# Shaping a minibinder against a Shewanella TusA family protein

The starting design is a helical minibinder of 87 residues, set against a sulfurtransferase TusA family protein from Shewanella.

Target sequence: MQIFDLKTTRCPEAMIYVRRALSSAISDNFKGDLQLRTIEQSMKRDLPYYLAQLEHSDVKLISAITSPLEESVKERWLEDAEAIEDDLLNIDEQIIFNIKFS

Starting binder: GVSPEEELRLLARILRRERRREKSGDSSSSSFTLFFLASVIREFIEELKRGEASESSFEEAVEIISKFSGMSESDARELIEELIRNQ

A model of the two together, with the target as the first chain:
């Protein structure tokens, strides 16, 4: 299983990056399971909508699960300079999408 | 010289290696993320070769690399500037 973690990226950039990544994966004939993680709540609607509009029978959204964003994950992002504290203010949840490329 | 495609592969390897402290807890440690980063770099290099690269596209590439590789923006900027110099 592969993981694509958008970390603190917000829309519109989050969906722009996702569309770029998914298009590249399709073009290169990537196969397998992809777990896409985001803190951007608008993606609950936007990512399923994009995948539905794509109409690609080999790319399917399997699940979308809201889960707690663990403090250890936030600490790692700050330590690795992948986020600043303001990016994480009042952020307690992430969405985990499971996408299958068959 | 090194071809642009080889520079992209080398960069992707360097980025993967420089992701220190990454544990095997998530194991994959983002072969998919490195694939995405390589595609971002390739697109920027192609824009540069066509004379279409802008300050905003440079800054976007720096931001994406920094966010998804874990290196600082200054390190990501220096990396991209080095790639530009080697074109």
């Amino acid at each position: 299983m592969q993981i694509f973690d958008l970390k603190t990226t917000r829309c519109p950039e989050a969906m722009i990056y996702v569309r770029r990544a998914l298009s590249s994966a399709i073009s290169d004939n990537f196969k397998g399971d992809l777990q896409l993680r985001t803190i951007e709540q608008s993606m609950k609607r936007d990512l399923p909508y994009y995948l539905a509009q794509l109409e690609h029978s080999d790319v399917k959204l399997i699940s979308a699960i809201t889960s707690p964003l663990e403090e250890s994950v936030k600490e790692r992002w700050l330590e690795d300079a992948e986020a600043i504290e303001d990016d994480l203010l009042n952020i307690d949840e992430q969405i985990i999408f499971n996408i299958k490329f068959s | 010289g090194v071809s642009p495609e080889e520079e992209l592969r080398l960069l992707a390897r360097i980025l993967r290696r420089e992701r220190r402290r990454e544990k095997s807890g998530d194991s994959s440690s983002s072969s998919f993320t490195l694939f995405f980063l390589a595609s971002v770099i390739r697109e920027f290099i192609e824009e540069l070769k066509r004379g279409e690269a802008s300050e905003s596209s440079f800054e976007e590439a720096v931001e994406i690399i920094s966010k998804f590789s874990g290196m600082s923006e200054s390190d990501a900027r220096e990396l991209i500037e080095e790639l530009i110099r080697n074109q």

The binder's second helix makes most of the contact. Its Phe32, Phe35 and Phe36 lie across a patch formed by the target's first strand (Gln2, Phe4) and a helix running from Tyr17 to Asp28, while its Glu43 forms a salt bridge with target Arg20. From the third helix, binder Ile64 and Phe68 meet target Tyr17.

Every structure and outcome here is a prediction, with no measurement behind it. Each round makes its swaps on the current lead, the best design so far.

## Round 1: p.Lys67Val/p.Gly70Ala

The pair scores above the starting design and becomes the current lead. On the binder's third helix, Lys67 gives up a hydrogen bond to target Thr8, and Val67 bonds through its backbone to target Lys7. Binder loop position 70 only grazes the target with either residue. Removing a positive charge near that lysine may help, though neither swap is tested alone.

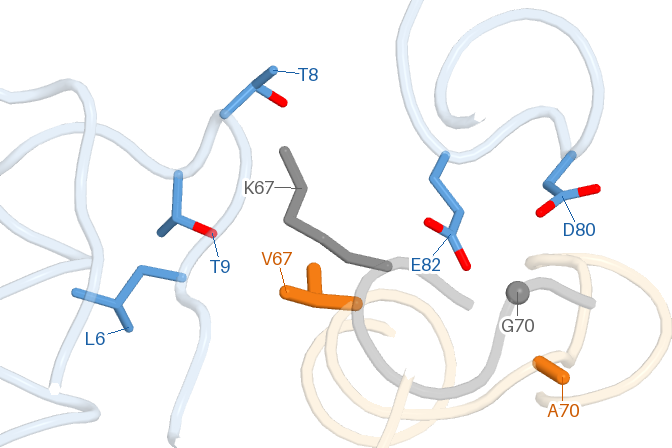
Close-up of p.Lys67Val/p.Gly70Ala near target Leu6, Thr8, Thr9, Asp80 and Glu82, with old side chains gray, new ones orange and target residues blue. Each close-up shows one of several predicted models, with close polar atoms joined by dashes; the description keeps to bonds found in a majority of the models.

## Round 2: p.Phe36Tyr/p.Val40Tyr

These swaps are predicted to be very harmful and are dropped. Binder Phe36 sits against target Phe4, Arg20 and Ala21, with Val40 brushing Arg20 one turn along. With tyrosines there, the binder cannot be placed reliably. A buried hydroxyl at 36 or extra bulk at 40 could be responsible.

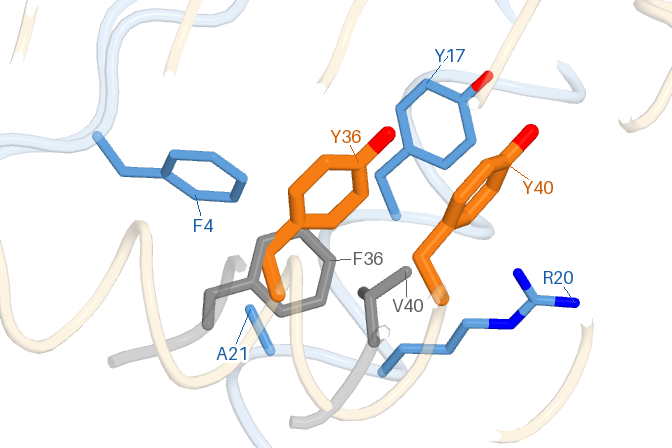
p.Phe36Tyr/p.Val40Tyr beside target Phe4, Tyr17, Arg20 and Ala21.

## Round 3: p.Phe35Tyr/p.Ser69Gly

The variant scores below the current lead, which stays. Binder Tyr35 keeps the ring's contact with target Ser24, Ala25 and Asp28 and adds hydrogen bonds to them. However, the binder's Arg21 loses its salt bridges and its Thr33 loses a bond to target Ile3. Gly69 makes no lasting contact but may loosen its loop. New hydrogen bonds do not guarantee a better design.

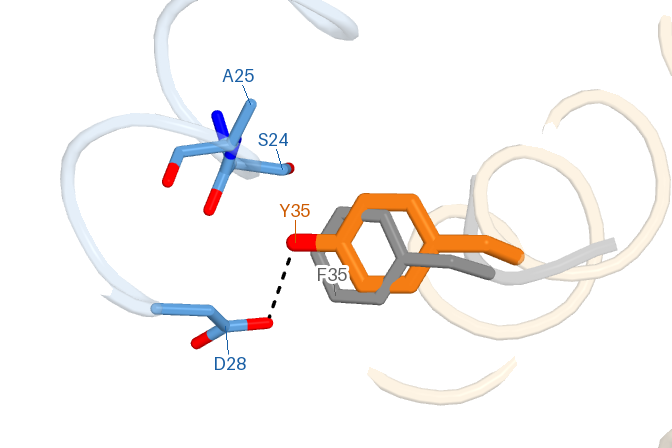
p.Phe35Tyr with target Ser24, Ala25 and Asp28.

## Round 4: p.Ser31Glu

This single swap is predicted to be helpful and is carried forward. Binder Ser31, at the start of the second helix, hydrogen-bonds to target Gln2, which Glu31 only skims. Elsewhere, binder Ser39 gains a bond to target Ser24, and binder Arg21 loses its salt bridges. The contacts do not explain the gain, although glutamate generally suits a helix's first turn.

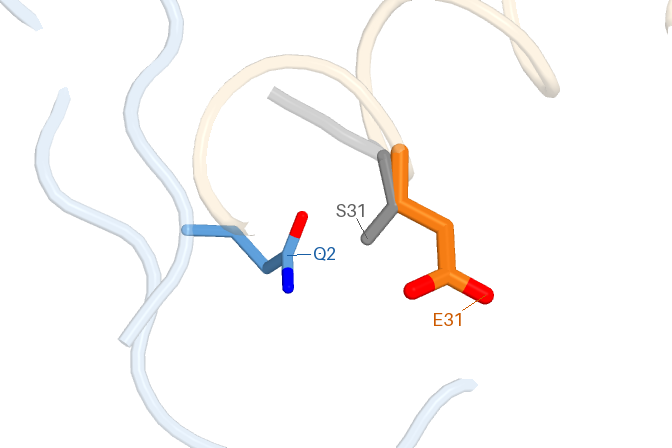
p.Ser31Glu next to target Gln2.

## Round 5: p.Glu60Trp/p.Glu63Tyr

The result scores far below the current lead and is discarded. Both glutamates, on the binder's third helix, touch target Tyr17. Glu63 also hydrogen-bonds to it, and Glu60 pairs with target Arg20. The aromatic version has no dependable placement, perhaps because it removes that charge pair and crowds the tyrosine.

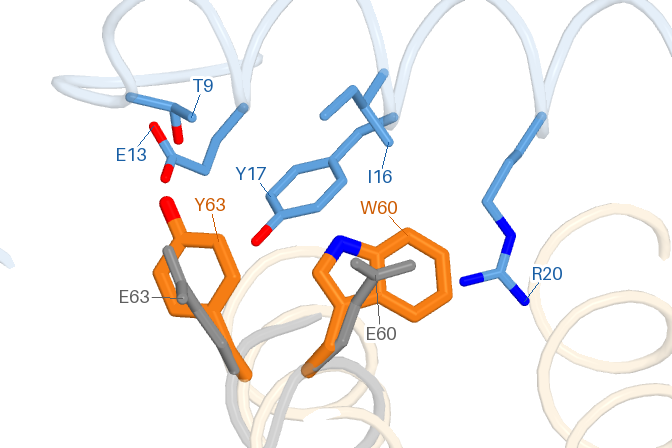
p.Glu60Trp/p.Glu63Tyr laid onto the earlier pose, near target Thr9, Glu13, Ile16, Tyr17 and Arg20.

## Round 6: p.Phe32Leu/p.Phe36Trp

This combination is predicted to be severely harmful, so the current lead stands. Binder Phe32 nestles among target Gln2, Phe4, Ala21, Ala25, Phe30 and Leu34, with binder Phe36 alongside. No convincing complex emerges after the swaps. Leucine may underfill one site, or tryptophan may overfill the other.

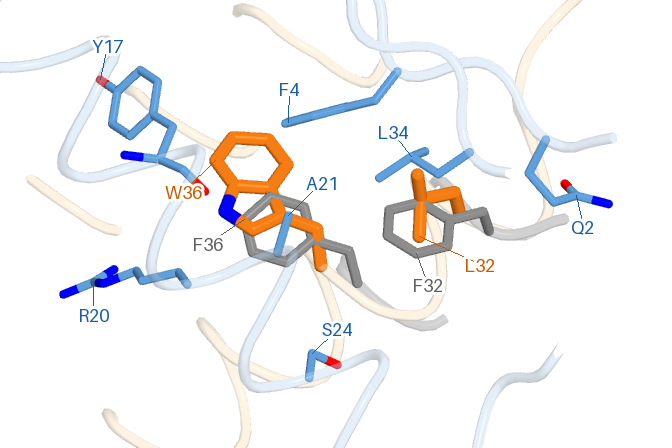
p.Phe32Leu/p.Phe36Trp among target Gln2, Phe4, Tyr17, Arg20, Ala21, Ser24 and Leu34.

## Round 7: p.Ile41Val

The swap is predicted to be harmless but brings no gain, and is not kept. Neither residue at this spot on the binder's second helix engages the target, and losing a methyl group appears to be tolerated.

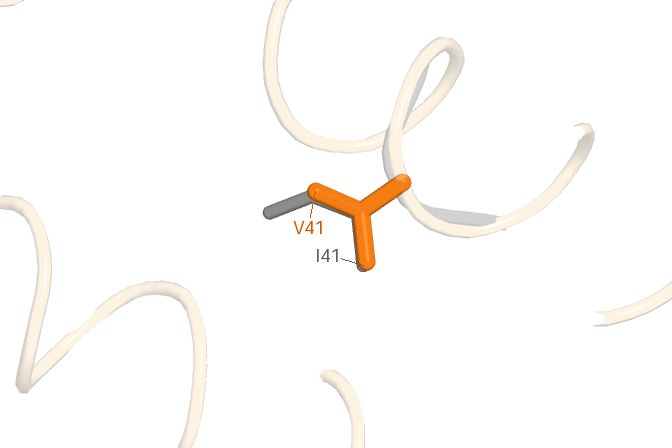
p.Ile41Val, with no target residue close enough to draw.

## Round 8: p.Asp26Glu/p.Thr33Glu/p.Met71Val/p.Ser72Thr

Together these score above the current lead and replace it. On the binder's second helix, Thr33 bonds to the backbone of target Ile3. The longer Glu33 lies along target Ile3 and Phe4 and bonds to the backbone of Asp5, while binder Phe35 settles against the target helix.

In the binder's loops, Glu26 just reaches target Arg76, and positions 71 and 72 remain out of contact. Better coverage of the target strand is a plausible explanation, but no swap is isolated.

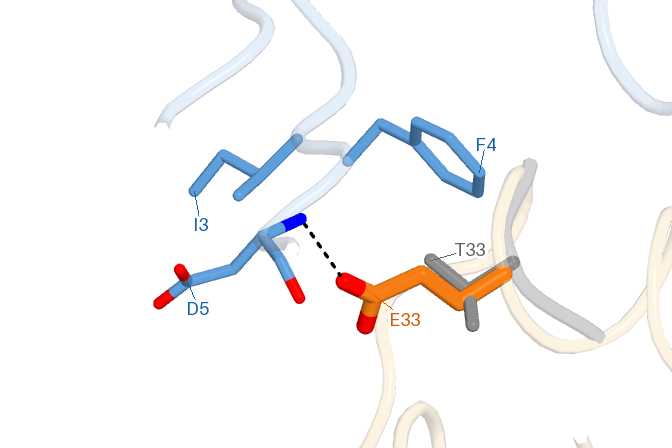
p.Thr33Glu along target Ile3, Phe4 and Asp5.

## Round 9: p.Glu33Arg/p.Phe68Val

A steep drop puts this pair far below the current lead, and it is set aside. Binder Glu33 follows the target strand, while binder Phe68 covers target Phe4, Asp5, Leu6 and Tyr17. The variant's position on the target is uncertain. Valine probably cannot span the ring's patch, and arginine may disrupt the backbone bond at 33.

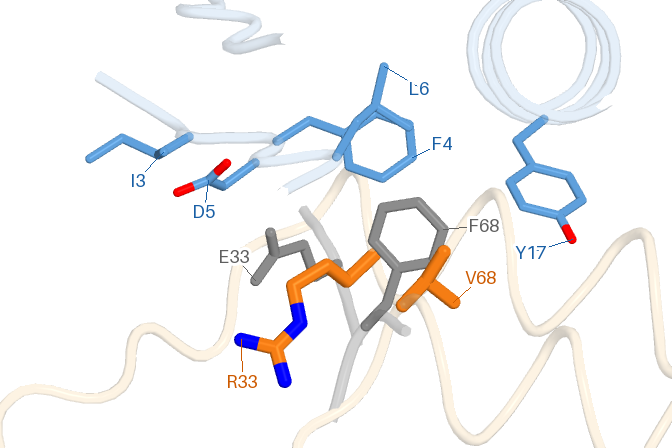
p.Glu33Arg/p.Phe68Val near target Ile3, Phe4, Asp5, Leu6 and Tyr17.

## Round 10: p.Glu33Gln/p.Phe35Met

These swaps are predicted to be harmless, scoring about level, and the current lead is retained. Binder Gln33 reproduces the glutamate's contacts, including the bond to target Asp5. Binder Met35 covers target Ser24, Ala25 and Asp28 as the ring does. This suggests that 33 needs no charge and 35 need not be aromatic.

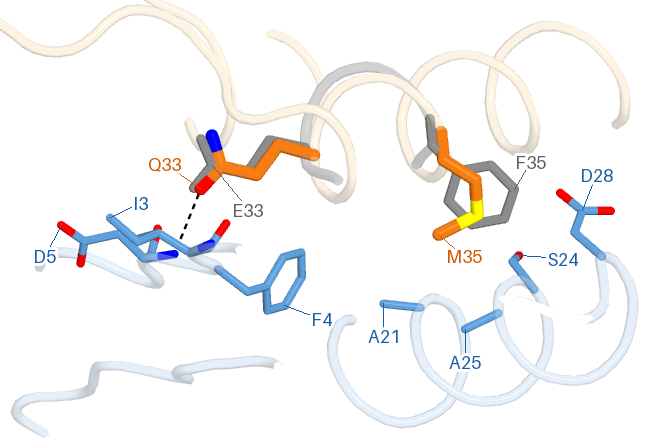
p.Glu33Gln/p.Phe35Met with target Ile3, Phe4, Asp5, Ala21, Ser24, Ala25 and Asp28.

## Round 11: p.Phe36Leu/p.Glu43Asp

The pair is predicted to be strongly harmful and goes no further. Binder Leu36 still touches target Phe4 and Tyr17 but no longer reaches Arg20 or Ala21, and binder residues 32 and 33 lose hydrogen bonds to the target strand. Binder Asp43 keeps the salt bridge to target Arg20, so the smaller side chain at 36 is the likelier cause.

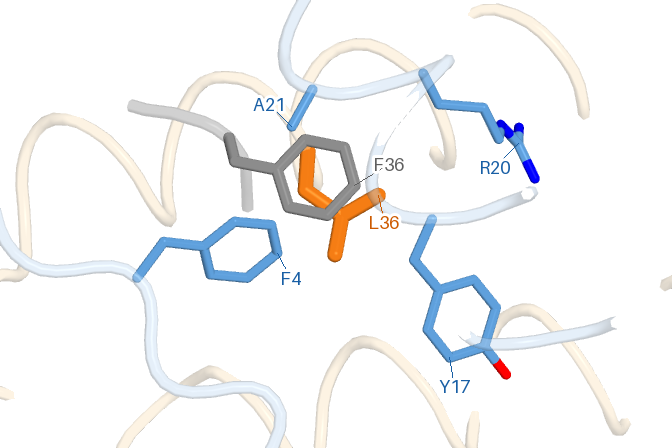
p.Phe36Leu facing target Phe4, Tyr17, Arg20 and Ala21.

## Round 12: p.Leu37Ile/p.Glu63Ala

This variant scores above the current lead and takes its place. Binder position 37, in the second helix, stays clear of the target. Binder Ala63 gives up the glutamate's hydrogen bond to target Tyr17 and scarcely meets the ring. Meanwhile, binder Val40 comes to rest against target Arg20, and binder Arg21 pairs with target Asp80. Alanine favors helices and may allow closer seating, though either swap could contribute.

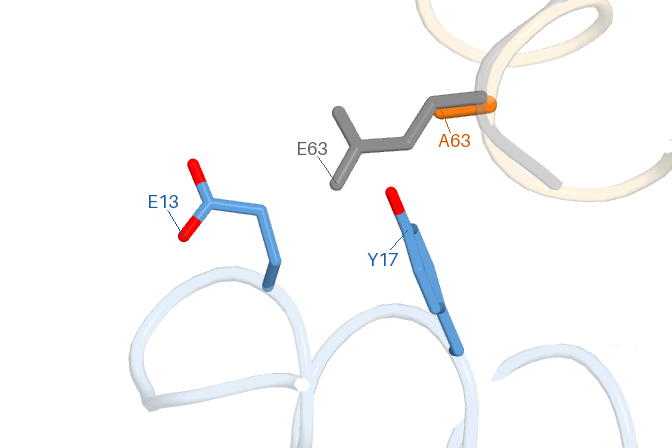
p.Glu63Ala near target Glu13 and Tyr17.

## Round 13: p.Arg21Glu/p.Ser27Tyr/p.Ser30Asp/p.Ile64Met

The set scores far below the current lead and is rejected. Before the swaps, binder Arg21 pairs with target Asp80 and Glu82, and binder Ser27 brushes target Arg76. Binder Ser30 bonds to the backbone of target Ile3, and binder Ile64 leans on target Tyr17. Afterwards there is no trustworthy arrangement, so the cause cannot be singled out.

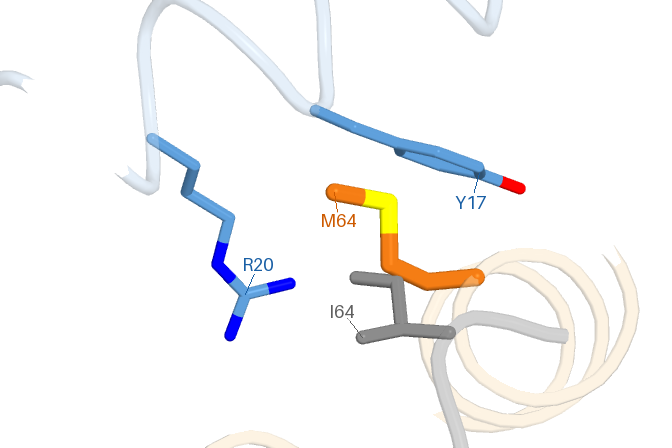
p.Ile64Met laid onto the earlier pose, beside target Tyr17 and Arg20.

## Round 14: p.Gly25Ser/p.Ser30Glu/p.Glu31Asp/p.Phe68Tyr

This group is predicted to be very harmful and is not adopted. Binder Gly25 is a loop residue out of contact, but binder Ser30 and Glu31 hold the target strand at Ile3 and Gln2. The variant cannot be positioned with confidence. An acid at 30 may upset that hold, or the new hydroxyl at 68 may fit poorly near target Phe4 and Leu6.

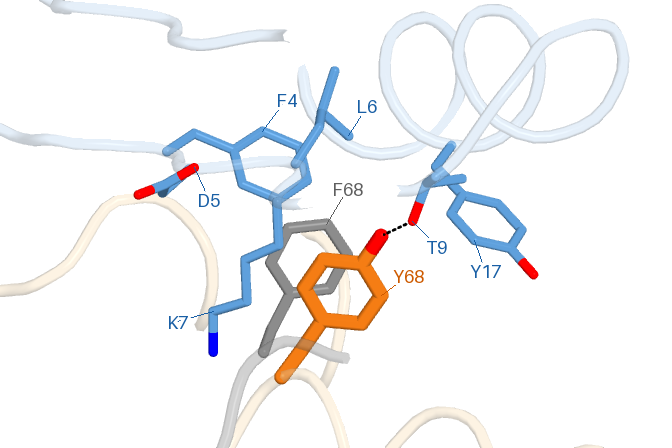
p.Phe68Tyr among target Phe4, Asp5, Leu6, Lys7, Thr9 and Tyr17.

## Round 15: p.Arg21Glu

On its own, this charge reversal is predicted to be harmless, and the current lead is unchanged. The binder's first helix loses its salt bridges to target Asp80 and Glu82, but also sheds an unfavorable approach to target Lys7. Those bridges seem dispensable, and this swap alone does not account for round 13.

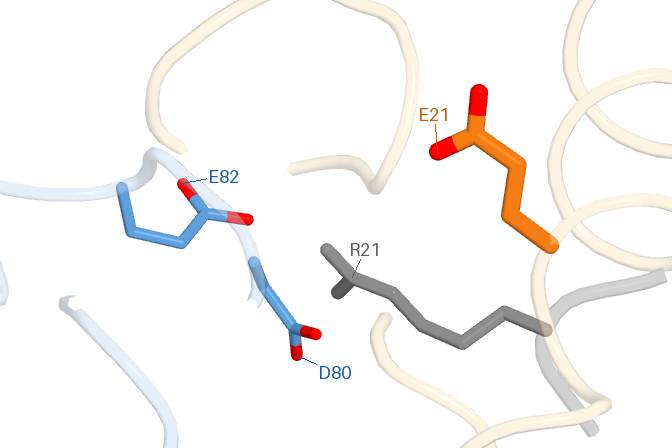
p.Arg21Glu near target Asp80 and Glu82.

## Round 16: p.Glu22Arg/p.Ser27Ala

The pair scores about level with the current lead and is not kept. Binder position 22 goes from no contact to a salt bridge with target Asp80, while binder Arg21 loses its own bridges. Binder Ala27 gives up a faint touch on target Arg76. One peripheral charge pairing appears simply to replace another.

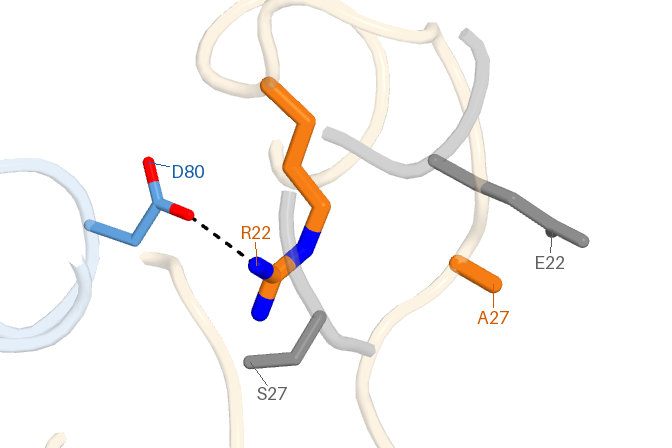
p.Glu22Arg/p.Ser27Ala near target Asp80, with the old binder laid onto the new pose.

## Round 17: p.Ser30Ile/p.Phe32Ile/p.Ser39Pro/p.Glu43Pro

These swaps are predicted to be severely harmful and are abandoned. They remove the binder's Ser30 hydroxyl beside target Ile3, its deeply seated Phe32 ring and its Glu43 charge opposite target Arg20. They also put prolines, which tend to break helices, into the main binding helix. Any of these could explain why no credible complex is found.

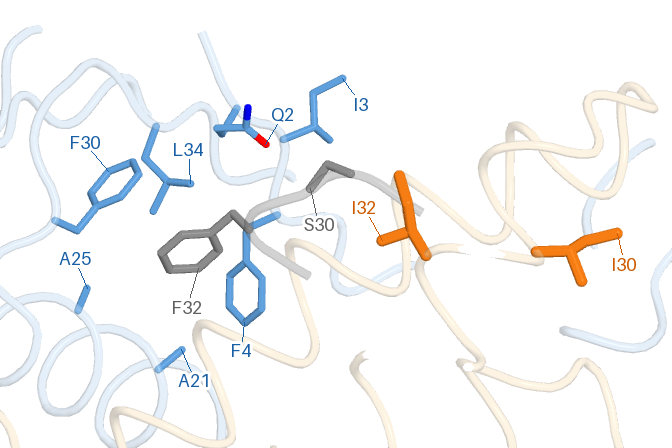
p.Ser30Ile/p.Phe32Ile laid onto the earlier pose, among target Gln2, Ile3, Phe4, Ala21, Ala25, Phe30 and Leu34.

## The final design

The best design comes from round 12 and carries the swaps of rounds 1, 4, 8 and 12. It scores far above the start, and its interface is predicted with confidence.

Final binder: GVSPEEELRLLARILRRERRREKSGESSSSEFELFFIASVIREFIEELKRGEASESSFEEAVAIISVFSAVTESDARELIEELIRNQ

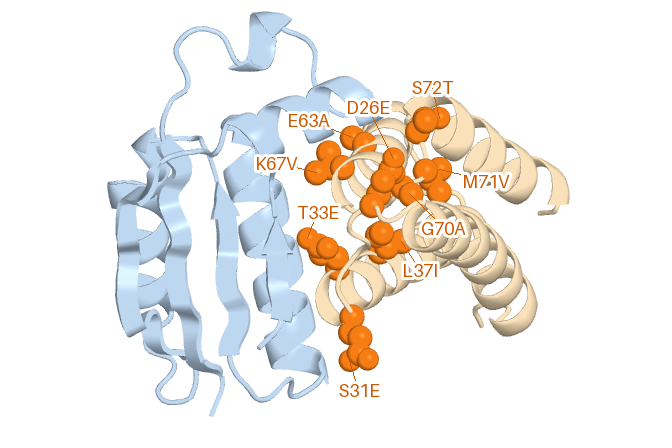
The whole final complex, with the target pale blue, the binder pale orange and side chains that differ from the start as orange spheres.

## What this target wants

The predictions favor phenylalanine at binder positions 32, 36 and 68, surrounding target Phe4 and reaching Ala21 and Tyr17. Every variant that replaces one fares far worse, though always with other swaps present. Binder position 35 accepts phenylalanine or methionine.

Along the target's first strand, the favored binder has serine at 30, glutamate at 31, glutamate or glutamine at 33, and valine at 67 near target Lys7. Around target Tyr17 and Arg20, it keeps acids at 43 and 60 and compact nonpolar side chains at 40, 63 and 64.

The modelled results argue against resizing the central rings or adding hydroxyls to them, crowding target Tyr17 and Arg20 with aromatics, and placing prolines in the second helix. Salt bridges to target Asp80 and Glu82 appear optional.